The target is a DUF4248 domain-containing protein from Porphyromonadaceae.

Target sequence: MRTMKTPTQASCEVPPLEFRAYAVKELATLYFPHCEPGYAGRCLRRLIRRDPELLRQLQERGYRTRAHYLPPVAVQVLLEHLGTPQDFYEILRKS

Starting antibody Fv, with each chain numbered sequentially: VH: QVQLKESGPGLVAPSQSLSITCTVSGLDLNYIALNWVRQPPGKGLEWLGMIGLFGDTDYNSTLKSRLSISKDNSKSQIFLKMNSLQTIDDARYYCVRLGDNFGTDMYWGQGTLVTVSA VL: QAVVTQESALTTSPGETVTLTCRSSTGAVTTSNYANWVQEKPDHLFTGLIGATSNRNPGVPARFSGSLIGDKAALTITGAQTEDEAIYFCALYYSDVWVFGGGTKLTVL

Co-folded model of the target and the binder:
């Protein structure tokens, strides 16, 4: 397994999600903790846009393309689809 | 130790293309975005563009038609290509990690000087 | 494209507090502009000081602080030292692009 050796990257732990509403920006920084915050938001929206089934399920729960927030049920859909931020980070690290 | 090291041609003839390579150590390009910035002699800094985690790019709007940024994650390298160079493009070119949510991991390379001369 | 404006030059003395500012042509600077501050010393030595408005990079002396003051981003040096003589650039983020200010030459006499 390849490990990053900088203290700020290699040792970063991604906090777990709570069952609550989240700002889209807040979720983005959890899923992409080492990106500039504006770019992190674009990364998350890109993942949603490129996954038609995820987008459809989120839209059924009130997501719109310009939404600033996801309600708890939409956050749950994201969690089921991408995994926790920690799970997702592990997938990115391995690719 | 994080290091960003630019390597370029030094001298380029007018109307020719510039290619610069940034070799990255201590950071994994799968997790980060990196930026290209230049500084003309005796002048300030100009942001040129960014390449993200997925190979997606953003460019300075005034230069966009002449710029191409790409990367090779397996070699830990990002690349800047600029077409149709003129003397106004004389500068020191840098690859840069700008500040993130944690206020850390801001890194600058030493830069590589590019001179456009006949 | 947005224009980012900084004082062209400032003079201070050792031990004094000095504040450099960074203004946006589009309106008030907010935390969504993720202001960065960078120091340039001879020969083309760039050191990142502050990211995301106020977050000090590791190893940067505590006398450097970042904030928002009024409509501007600000870099404050509390107790300036002679080695702080340098050019200071700010950069502001605008959705998908960064824009640098023109730089402030700080002289410490």
């Amino acid at each position: 397994m390849r490990t990053m050796k900088t203290p700020t990257q290699a040792s970063c732990e991604v906090p777990p999600l709570e069952f609550r509403a989240y700002a889209v920006k807040e979720l983005a920084t959890l899923y992409f903790p080492h990106c500039e915050p504006g770019y992190a938001g674009r990364c998350l929206r890109r993942l949603i846009r490129r996954d038609p089934e995820l987008l459809r399920q989120l839209q059924e729960r009130g997501y719109r393309t310009r939404a600033h927030y996801l309600p708890p049920v939409a956050v749950q859909v994201l969690l089921e689809h991408l995994g926790t931020p920690q799970d997702f980070y592990e997938i990115l690290r391995k690719s | 130790q994080v290091q960003l090291k630019e390597s370029g041609p030094g001298l380029v003839a007018p109307s020719q293309s510039l290619s610069i390579t940034c070799t990255v150590s201590g950071l994994d390009l799968n997790y980060i975005a990196l930026n290209w910035v230049r500084q003309p002699p005796g002048k300030g800094l100009e942001w040129l563009g960014m390449i993200g985690l997925f190979g997606d790019t953003d460019y300075n709007s005034t230069l966009k038609s002449r710029l191409s940024i790409s990367k090779d994650n397996s070699k830990s390298q990002i690349f800047l290509k600029m077409n149709s160079l003129q003397t106004i493009d004389d500068a020191r070119y840098y690859c840069v990690r700008l500040g993130d949510n944690f206020g850390t991991d801001m890194y600058w390379g030493q830069g590589t000087l590019v001179t456009v001369s006949a | 494209q947005a224009v980012v404006t900084q004082e062209s030059a400032l003079t201070t003395s050792p031990g004094e507090t000095v504040t450099l500012t960074c203004r946006s042509s589009t309106g008030a600077v907010t935390t969504s502009n993720y202001a960065n501050w960078v120091q340039e010393k001879p020969d083309h030595l760039f050191t990142g000081l502050i990211g995301a408005t106020s977050n000090r990079n590791p190893g940067v002396p505590a006398r450097f602080s970042g904030s928002l003051i009024g409509d501007k981003a600000a870099l404050t040096i509390t107790g300036a030292q002679t080695e702080d003589e340098a050019i200071y650039f700010c950069a502001l983020y605008y959705s998908d692009v960064w824009v640098f200010g023109g730089g402030t030459k700080l002289t410490v006499l």

All structures and binding effects here are computed predictions that still need testing in the lab.

Q: What happens with heavy Gly52Leu, in CDR-H2?

A: This candidate is expected to reduce affinity. Gly52 only grazes the target's Tyr39, and with leucine there the antibody has no reliably predicted binding position. A branched side chain may not fit where glycine has just a hydrogen. The starting design remains the baseline.

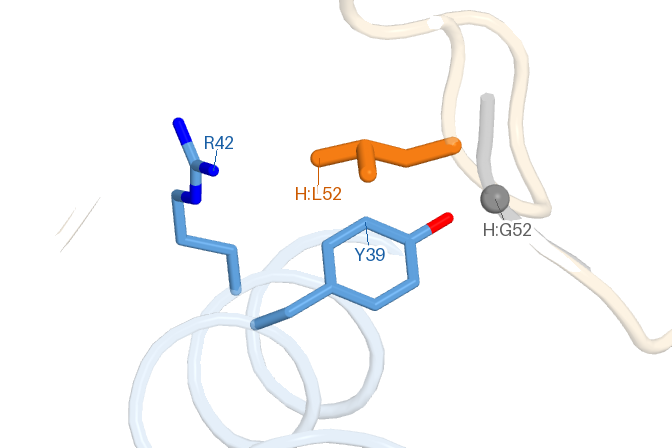
Heavy Gly52Leu near the target's Tyr39 and Arg42, with the old side chain in gray, the new one in orange and target residues in blue. Dashes in these pictures mark polar contacts in a single prediction; the text goes by what most predictions agree on, which may be fewer bonds.

Q: How about heavy Gly99Tyr, in CDR-H3?

A: A large gain in affinity is predicted. Glycine hardly reaches the target's Glu36, whereas tyrosine lies against Cys35, Glu36 and Pro37, where a target loop enters a helix. The ring probably fills unused space, and proline is a good partner for an aromatic face.

The pose also shifts. Heavy Ala33 meets target Cys35, heavy Asn101 forms a backbone hydrogen bond with target Pro33, and heavy Arg97 moves its hydrogen bond from the backbone of target His34 to the side chain. This candidate becomes the baseline.

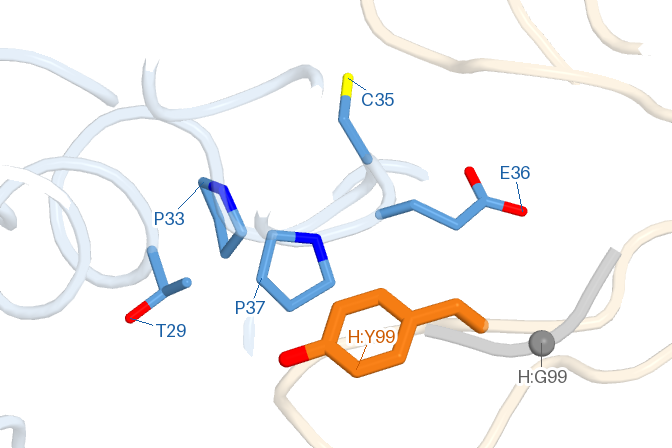
Heavy Gly99Tyr beside the target's Cys35, Glu36 and Pro37.

Q: What does light Ser95Gln do in CDR-L3?

A: Affinity is expected to hold steady. Both polar side chains merely brush the target's Gly38, so the extra length apparently finds no partner. Heavy Leu53 picks up a contact with target Phe32, but the edit is not kept.

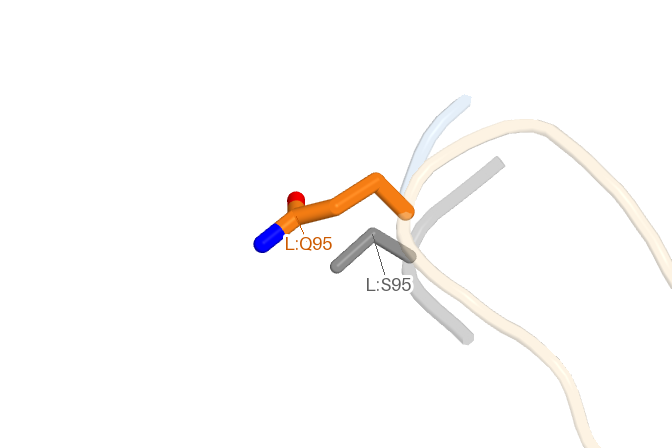
Light Ser95Gln, with no target residue close enough to be drawn.

Q: And heavy Ile32Leu, in CDR-H1?

A: Little change in affinity is predicted. Isoleucine rests against the target's His34, while its isomer only skims His34 and Cys35. Heavy Leu53 trades target Cys35 for Phe32, and heavy Arg97 loses its hydrogen bond to His34. These rearrangements bring no net benefit, and the baseline stands.

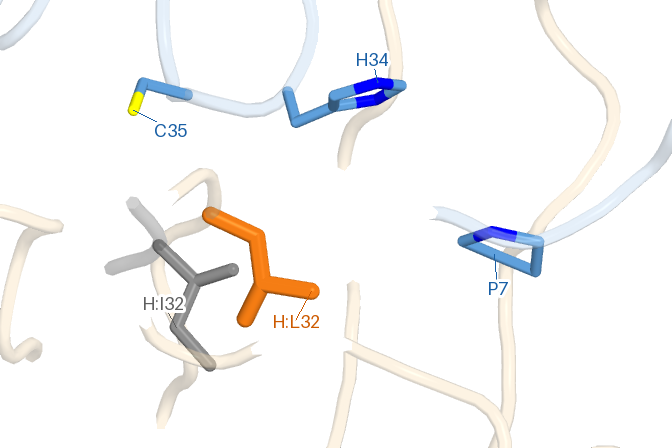
Heavy Ile32Leu near the target's His34 and Cys35.

Q: What comes of heavy Phe102Gln, in CDR-H3?

A: Predicted affinity stays about level. Phenylalanine touches the target's Thr8, Cys12, Pro33 and His34, and glutamine makes no lasting contact. The contacts alone don't explain why that loss costs so little. Phe102 stays.

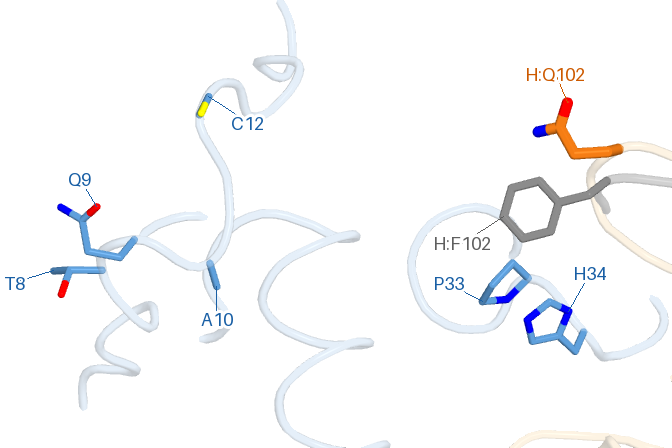
Heavy Phe102Gln among the target's Thr8, Cys12, Pro33 and His34.

Q: What is the effect of heavy Tyr31Phe, in CDR-H1?

A: It is expected to leave affinity much as it was. Removing the hydroxyl costs a hydrogen bond to the backbone of target Leu92, but the ring still lies against Leu92 and Arg93 in a helix near the target's C-terminus. That bond seems dispensable. The edit is not carried forward.

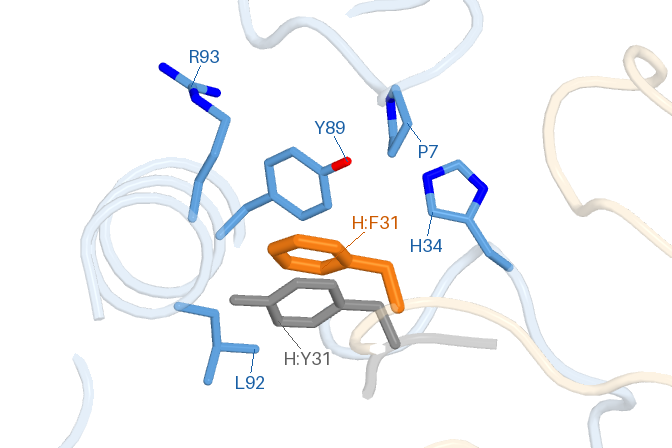
Heavy Tyr31Phe beside the target's Leu92 and Arg93.

Q: How do heavy Gly52Lys and heavy Tyr99Phe fare together?

A: The pair is expected to reduce affinity sharply. In the baseline, Gly52 sits just within reach of target Tyr39 and Tyr99 covers target Cys35 through Pro37; the candidate has no dependable pose. Given the leucine result, crowding at position 52 is a likely cause, though this pair cannot separate the edits. Both are dropped.

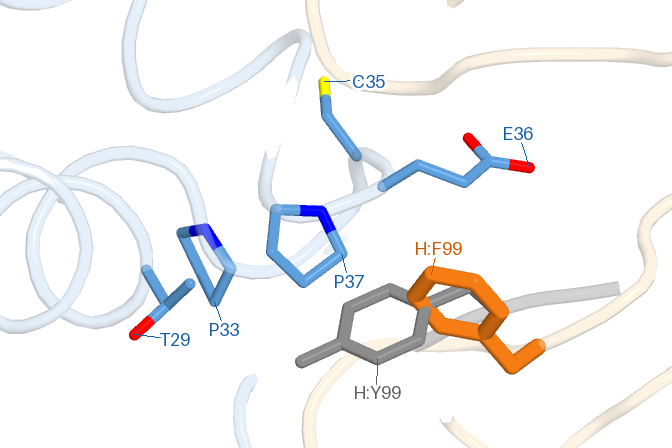
Heavy Tyr99Phe, laid onto the baseline pose, near the target's Cys35, Glu36 and Pro37.

Q: What about heavy Ala33Ile, in CDR-H1, with light Tyr34Trp, in CDR-L1?

A: Predicted affinity falls steeply. The alanine had nestled against target Cys35 and the tyrosine against target Pro37, but the new complex cannot be modelled with confidence. Both edits add bulk where contact already exists, so either might overfill its spot. The baseline is unchanged.

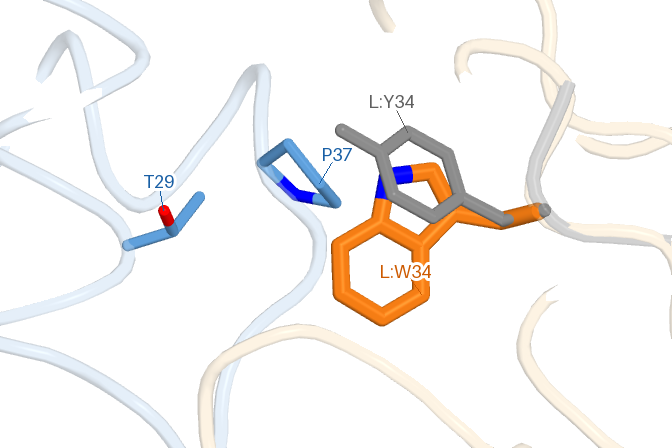
Light Tyr34Trp, laid onto the baseline pose, near the target's Thr29 and Pro37.

Q: Where do heavy Met50Tyr and heavy Leu53Phe, both in CDR-H2, lead?

A: To a much lower expected affinity. Met50 and Leu53 both lean on target Tyr39, and Leu53 also touches target Cys35 and hydrogen-bonds to Tyr39 through its own backbone. With the two rings in place, no convincing pose emerges. Rigid aromatics may fit poorly around Tyr39, but neither edit can be singled out, and neither is kept.

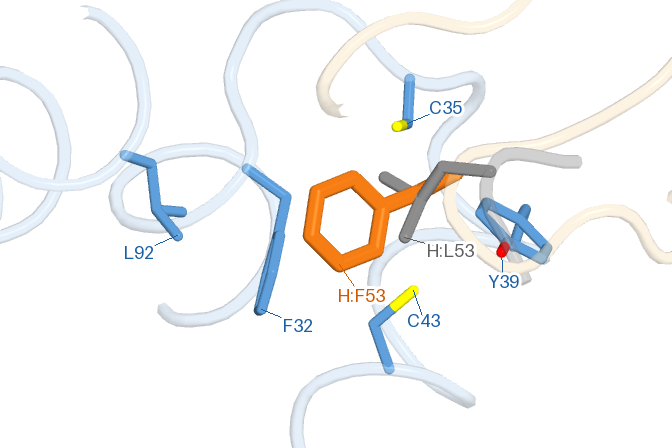
Heavy Leu53Phe near the target's Phe32, Cys35 and Tyr39.

Q: What does heavy Asp105Glu do in CDR-H3?

A: No real change in affinity is expected. Aspartate has no consistent target contact in the baseline, and glutamate, one carbon longer with the same charge, only just reaches target Pro7. The position looks peripheral, and Asp105 is retained.

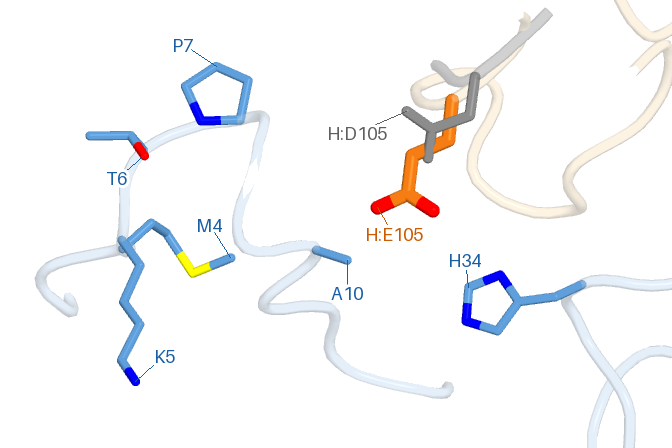
Heavy Asp105Glu near the target's Thr6, Pro7 and Ala10.

Q: How does heavy Leu53Arg fare?

A: Affinity is predicted to be about the same. Arginine keeps the contact with target Cys35 and the backbone hydrogen bond to Tyr39, swaps packing against Tyr39 for Phe32, and forms a salt bridge with target Glu90. The pose shifts, and heavy Phe102 meets target Tyr89. The cost of stripping water from the charges may cancel the bridge's benefit. Leu53 stays.

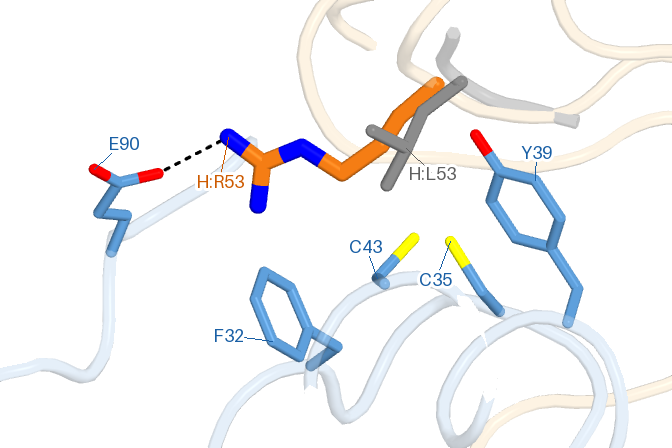
Heavy Leu53Arg with the target's Phe32, Cys35, Tyr39 and Glu90.

Q: What follows from heavy Gly52Ile plus heavy Gly55Ala, in CDR-H2?

A: Together they are expected to reduce affinity greatly. Both glycines lightly touch target Tyr39, and replacing them leaves the pose uncertain. Every larger residue tried at position 52 has now come with a predicted loss, suggesting tight space or a backbone shape that needs glycine. The share due to Ala55 is unknown. Both glycines remain.

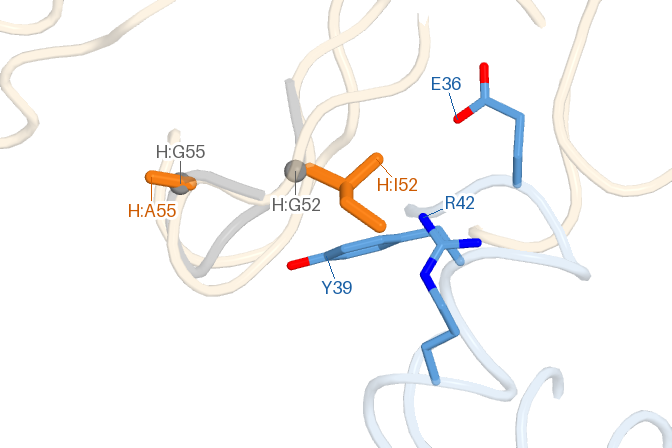
Heavy Gly52Ile and Gly55Ala, laid onto the baseline pose, near the target's Glu36, Tyr39 and Arg42.

Q: And heavy Tyr99Arg?

A: A large drop in affinity is predicted. Tyrosine's fit against target Cys35, Glu36 and Pro37 gives way to a complex with no trustworthy pose. Arginine could in principle pair with Glu36, but this site seems to prefer a broad, uncharged ring to a flexible charged chain. Tyr99 stays.

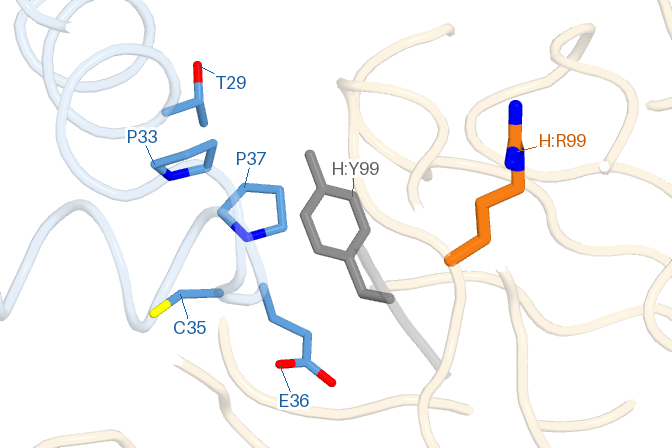
Heavy Tyr99Arg near the target's Cys35, Glu36 and Pro37.

Q: What happens when heavy Phe102Gly joins light Tyr93Trp, in CDR-L3?

A: The candidate is expected to bind far more weakly. Phe102 had touched target Thr8, Cys12, Pro33 and His34, while Tyr93 lay along target Glu36, Pro37 and Gly38 and hydrogen-bonded to the Gly38 backbone. Now the antibody cannot be placed reliably.

Since glutamine was tolerated at heavy 102, suspicion falls on tryptophan, which is bulkier than tyrosine and lacks its hydroxyl. Glycine could also loosen CDR-H3, so the cause stays open. Neither edit is kept.

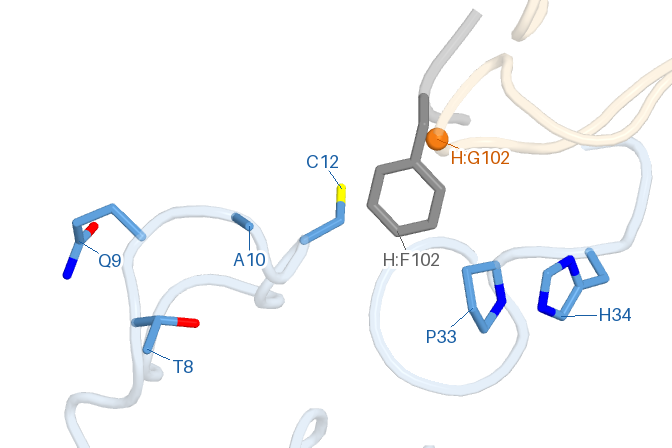
Heavy Phe102Gly near the target's Thr8, Cys12, Pro33 and His34.

Q: How about heavy Tyr31Val with heavy Phe102Tyr?

A: This pair is expected to enhance affinity. Valine gives up the hydrogen bond to the target's Leu92 backbone, keeps contact with Leu92 and Arg93, and adds His34 and Tyr89. Tyr102 retains target Cys12 and Pro33 while exchanging Thr8 and His34 for Thr6 and Val14.

Nearby, heavy Leu53 leaves target Cys35 for Phe32 and Leu92, and heavy Phe54 also reaches Leu92. The compact valine may let these hydrophobic surfaces settle together, although the credit belongs to the pair. This is the new baseline.

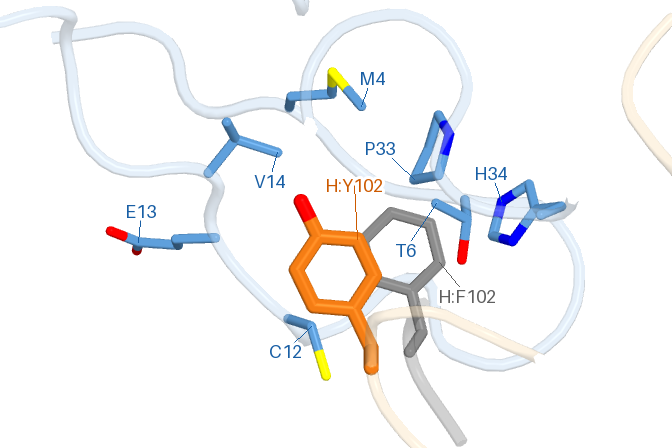
Heavy Phe102Tyr with the target's Thr6, Cys12, Val14 and Pro33.

Q: What do heavy Phe54Val, in CDR-H2, and heavy Tyr99Phe do together?

A: Expected affinity hardly moves. Phe54 had touched target Phe32, Cys43 and Leu92, with a backbone hydrogen bond to Tyr39; valine only grazes Tyr39 and Arg46. Phe99 preserves tyrosine's contacts with target Cys35 through Pro37. Heavy Leu53 trades target Leu92 for Cys35, and heavy Asn101 gains a hydrogen bond to the target's Thr29 backbone, perhaps offsetting the losses.

The ring at 99 thus seems to matter more than its hydroxyl, which points further toward Lys52 as the trouble in the earlier pairing. The baseline holds.

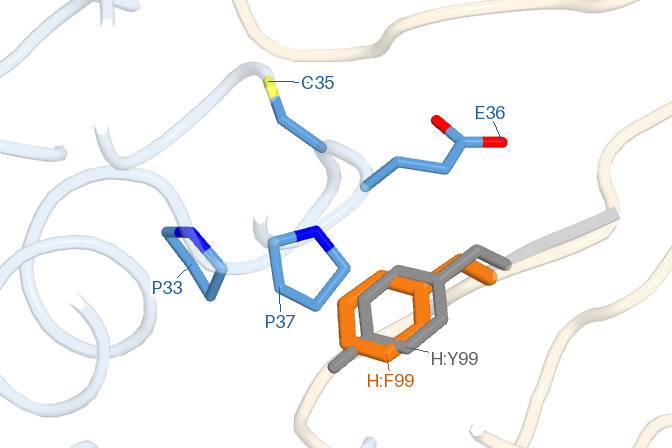
Heavy Tyr99Phe beside the target's Cys35, Glu36 and Pro37.

Q: What is the result of heavy Ile32Asn and heavy Leu53Ile?

A: The combination is expected to enhance affinity. Asn32 stays against target His34, and its amide adds a hydrogen bond to target Gln9 that isoleucine's side chain could not make. Ile53 keeps the contacts with target Phe32 and Tyr39, including the backbone hydrogen bond, and exchanges Leu92 for Cys35. Heavy Asp28 and Asn30 also settle against target Arg93.

A polar partner for Gln9 and a reshaped hydrophobic fit could both contribute, but neither edit was tried alone. Both enter the baseline.

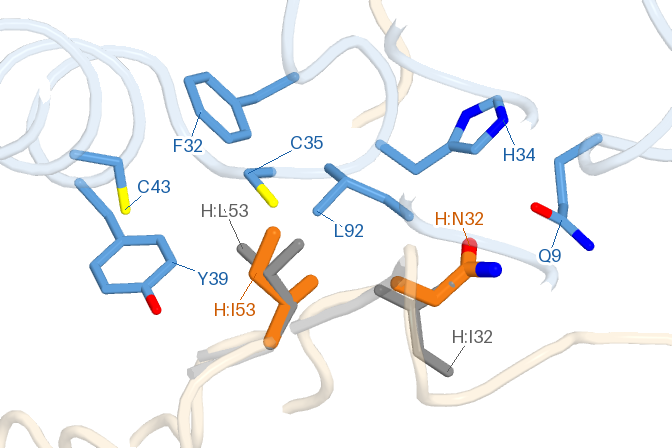
Heavy Leu53Ile and Ile32Asn with the target's Gln9, Phe32, His34, Cys35 and Tyr39.

Q: What comes of heavy Asn32Tyr with heavy Asp105Ser?

A: Predicted affinity is essentially unchanged. Tyr32 still rests on target His34 and hydrogen-bonds to it in place of Gln9, while Ser105 loses aspartate's faint contact with target Thr8. Heavy Asp100 gains packing against His34, but heavy Asp28 and Asn30 lose hold of target Arg93, including Asn30's hydrogen bond to its backbone. Gains and losses appear to balance, and the edits are not kept.

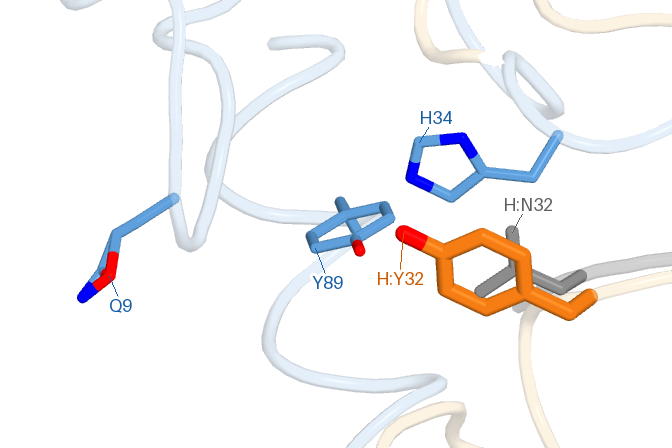
Heavy Asn32Tyr near the target's Gln9, His34 and Tyr89.

The best design overall carries heavy Tyr31Val, Ile32Asn, Leu53Ile, Gly99Tyr and Phe102Tyr, with the light chain unchanged. Its interface is confidently modelled, and it is expected to enhance affinity greatly over the start.

Final sequence: VH: QVQLKESGPGLVAPSQSLSITCTVSGLDLNVNALNWVRQPPGKGLEWLGMIGIFGDTDYNSTLKSRLSISKDNSKSQIFLKMNSLQTIDDARYYCVRLYDNYGTDMYWGQGTLVTVSA VL: QAVVTQESALTTSPGETVTLTCRSSTGAVTTSNYANWVQEKPDHLFTGLIGATSNRNPGVPARFSGSLIGDKAALTITGAQTEDEAIYFCALYYSDVWVFGGGTKLTVL

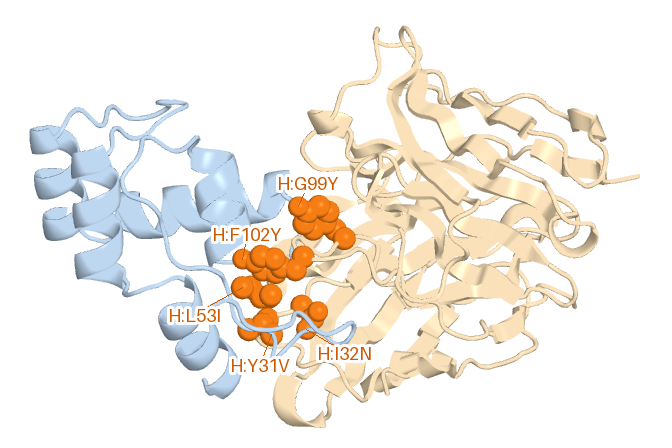
The whole final complex, with the target in pale blue, the antibody in pale orange and side chains that differ from the start as orange spheres.

The predictions favor a binder that wraps the target's stretch from Phe32 to Tyr39. The clearest preference is an aromatic ring at heavy 99, lying over Cys35, Glu36 and Pro37. In the final model, light Tyr34 and Tyr93 also meet target Pro37, and heavy Asn35 and light Trp98 hydrogen-bond to target Glu36. Heavy Met50 and Ile53 supply nonaromatic packing against target Tyr39, while heavy Asp56 and Asp58 form salt bridges with target Arg46 and Arg42, although those acids were never varied.

Toward the edges, the favored combinations include a compact hydrophobic residue at heavy 31 against target Tyr89, Leu92 and Arg93, a hydrogen-bonding residue at heavy 32 beside target Gln9 and His34, and tyrosine at heavy 102 against target Val14 and Pro33. The edits tried at heavy 105 and light 95 offered no predicted gain.

The predictions argue against replacing heavy Gly52 with a bulky residue or putting arginine at heavy 99. They also suggest caution about enlarging heavy 33, 50 and 55 or light 34 and 93, or placing a ring at heavy 53, though that evidence comes only from paired edits. Added bulk looks most useful where there is open space to fill, and risky where the fit is already close.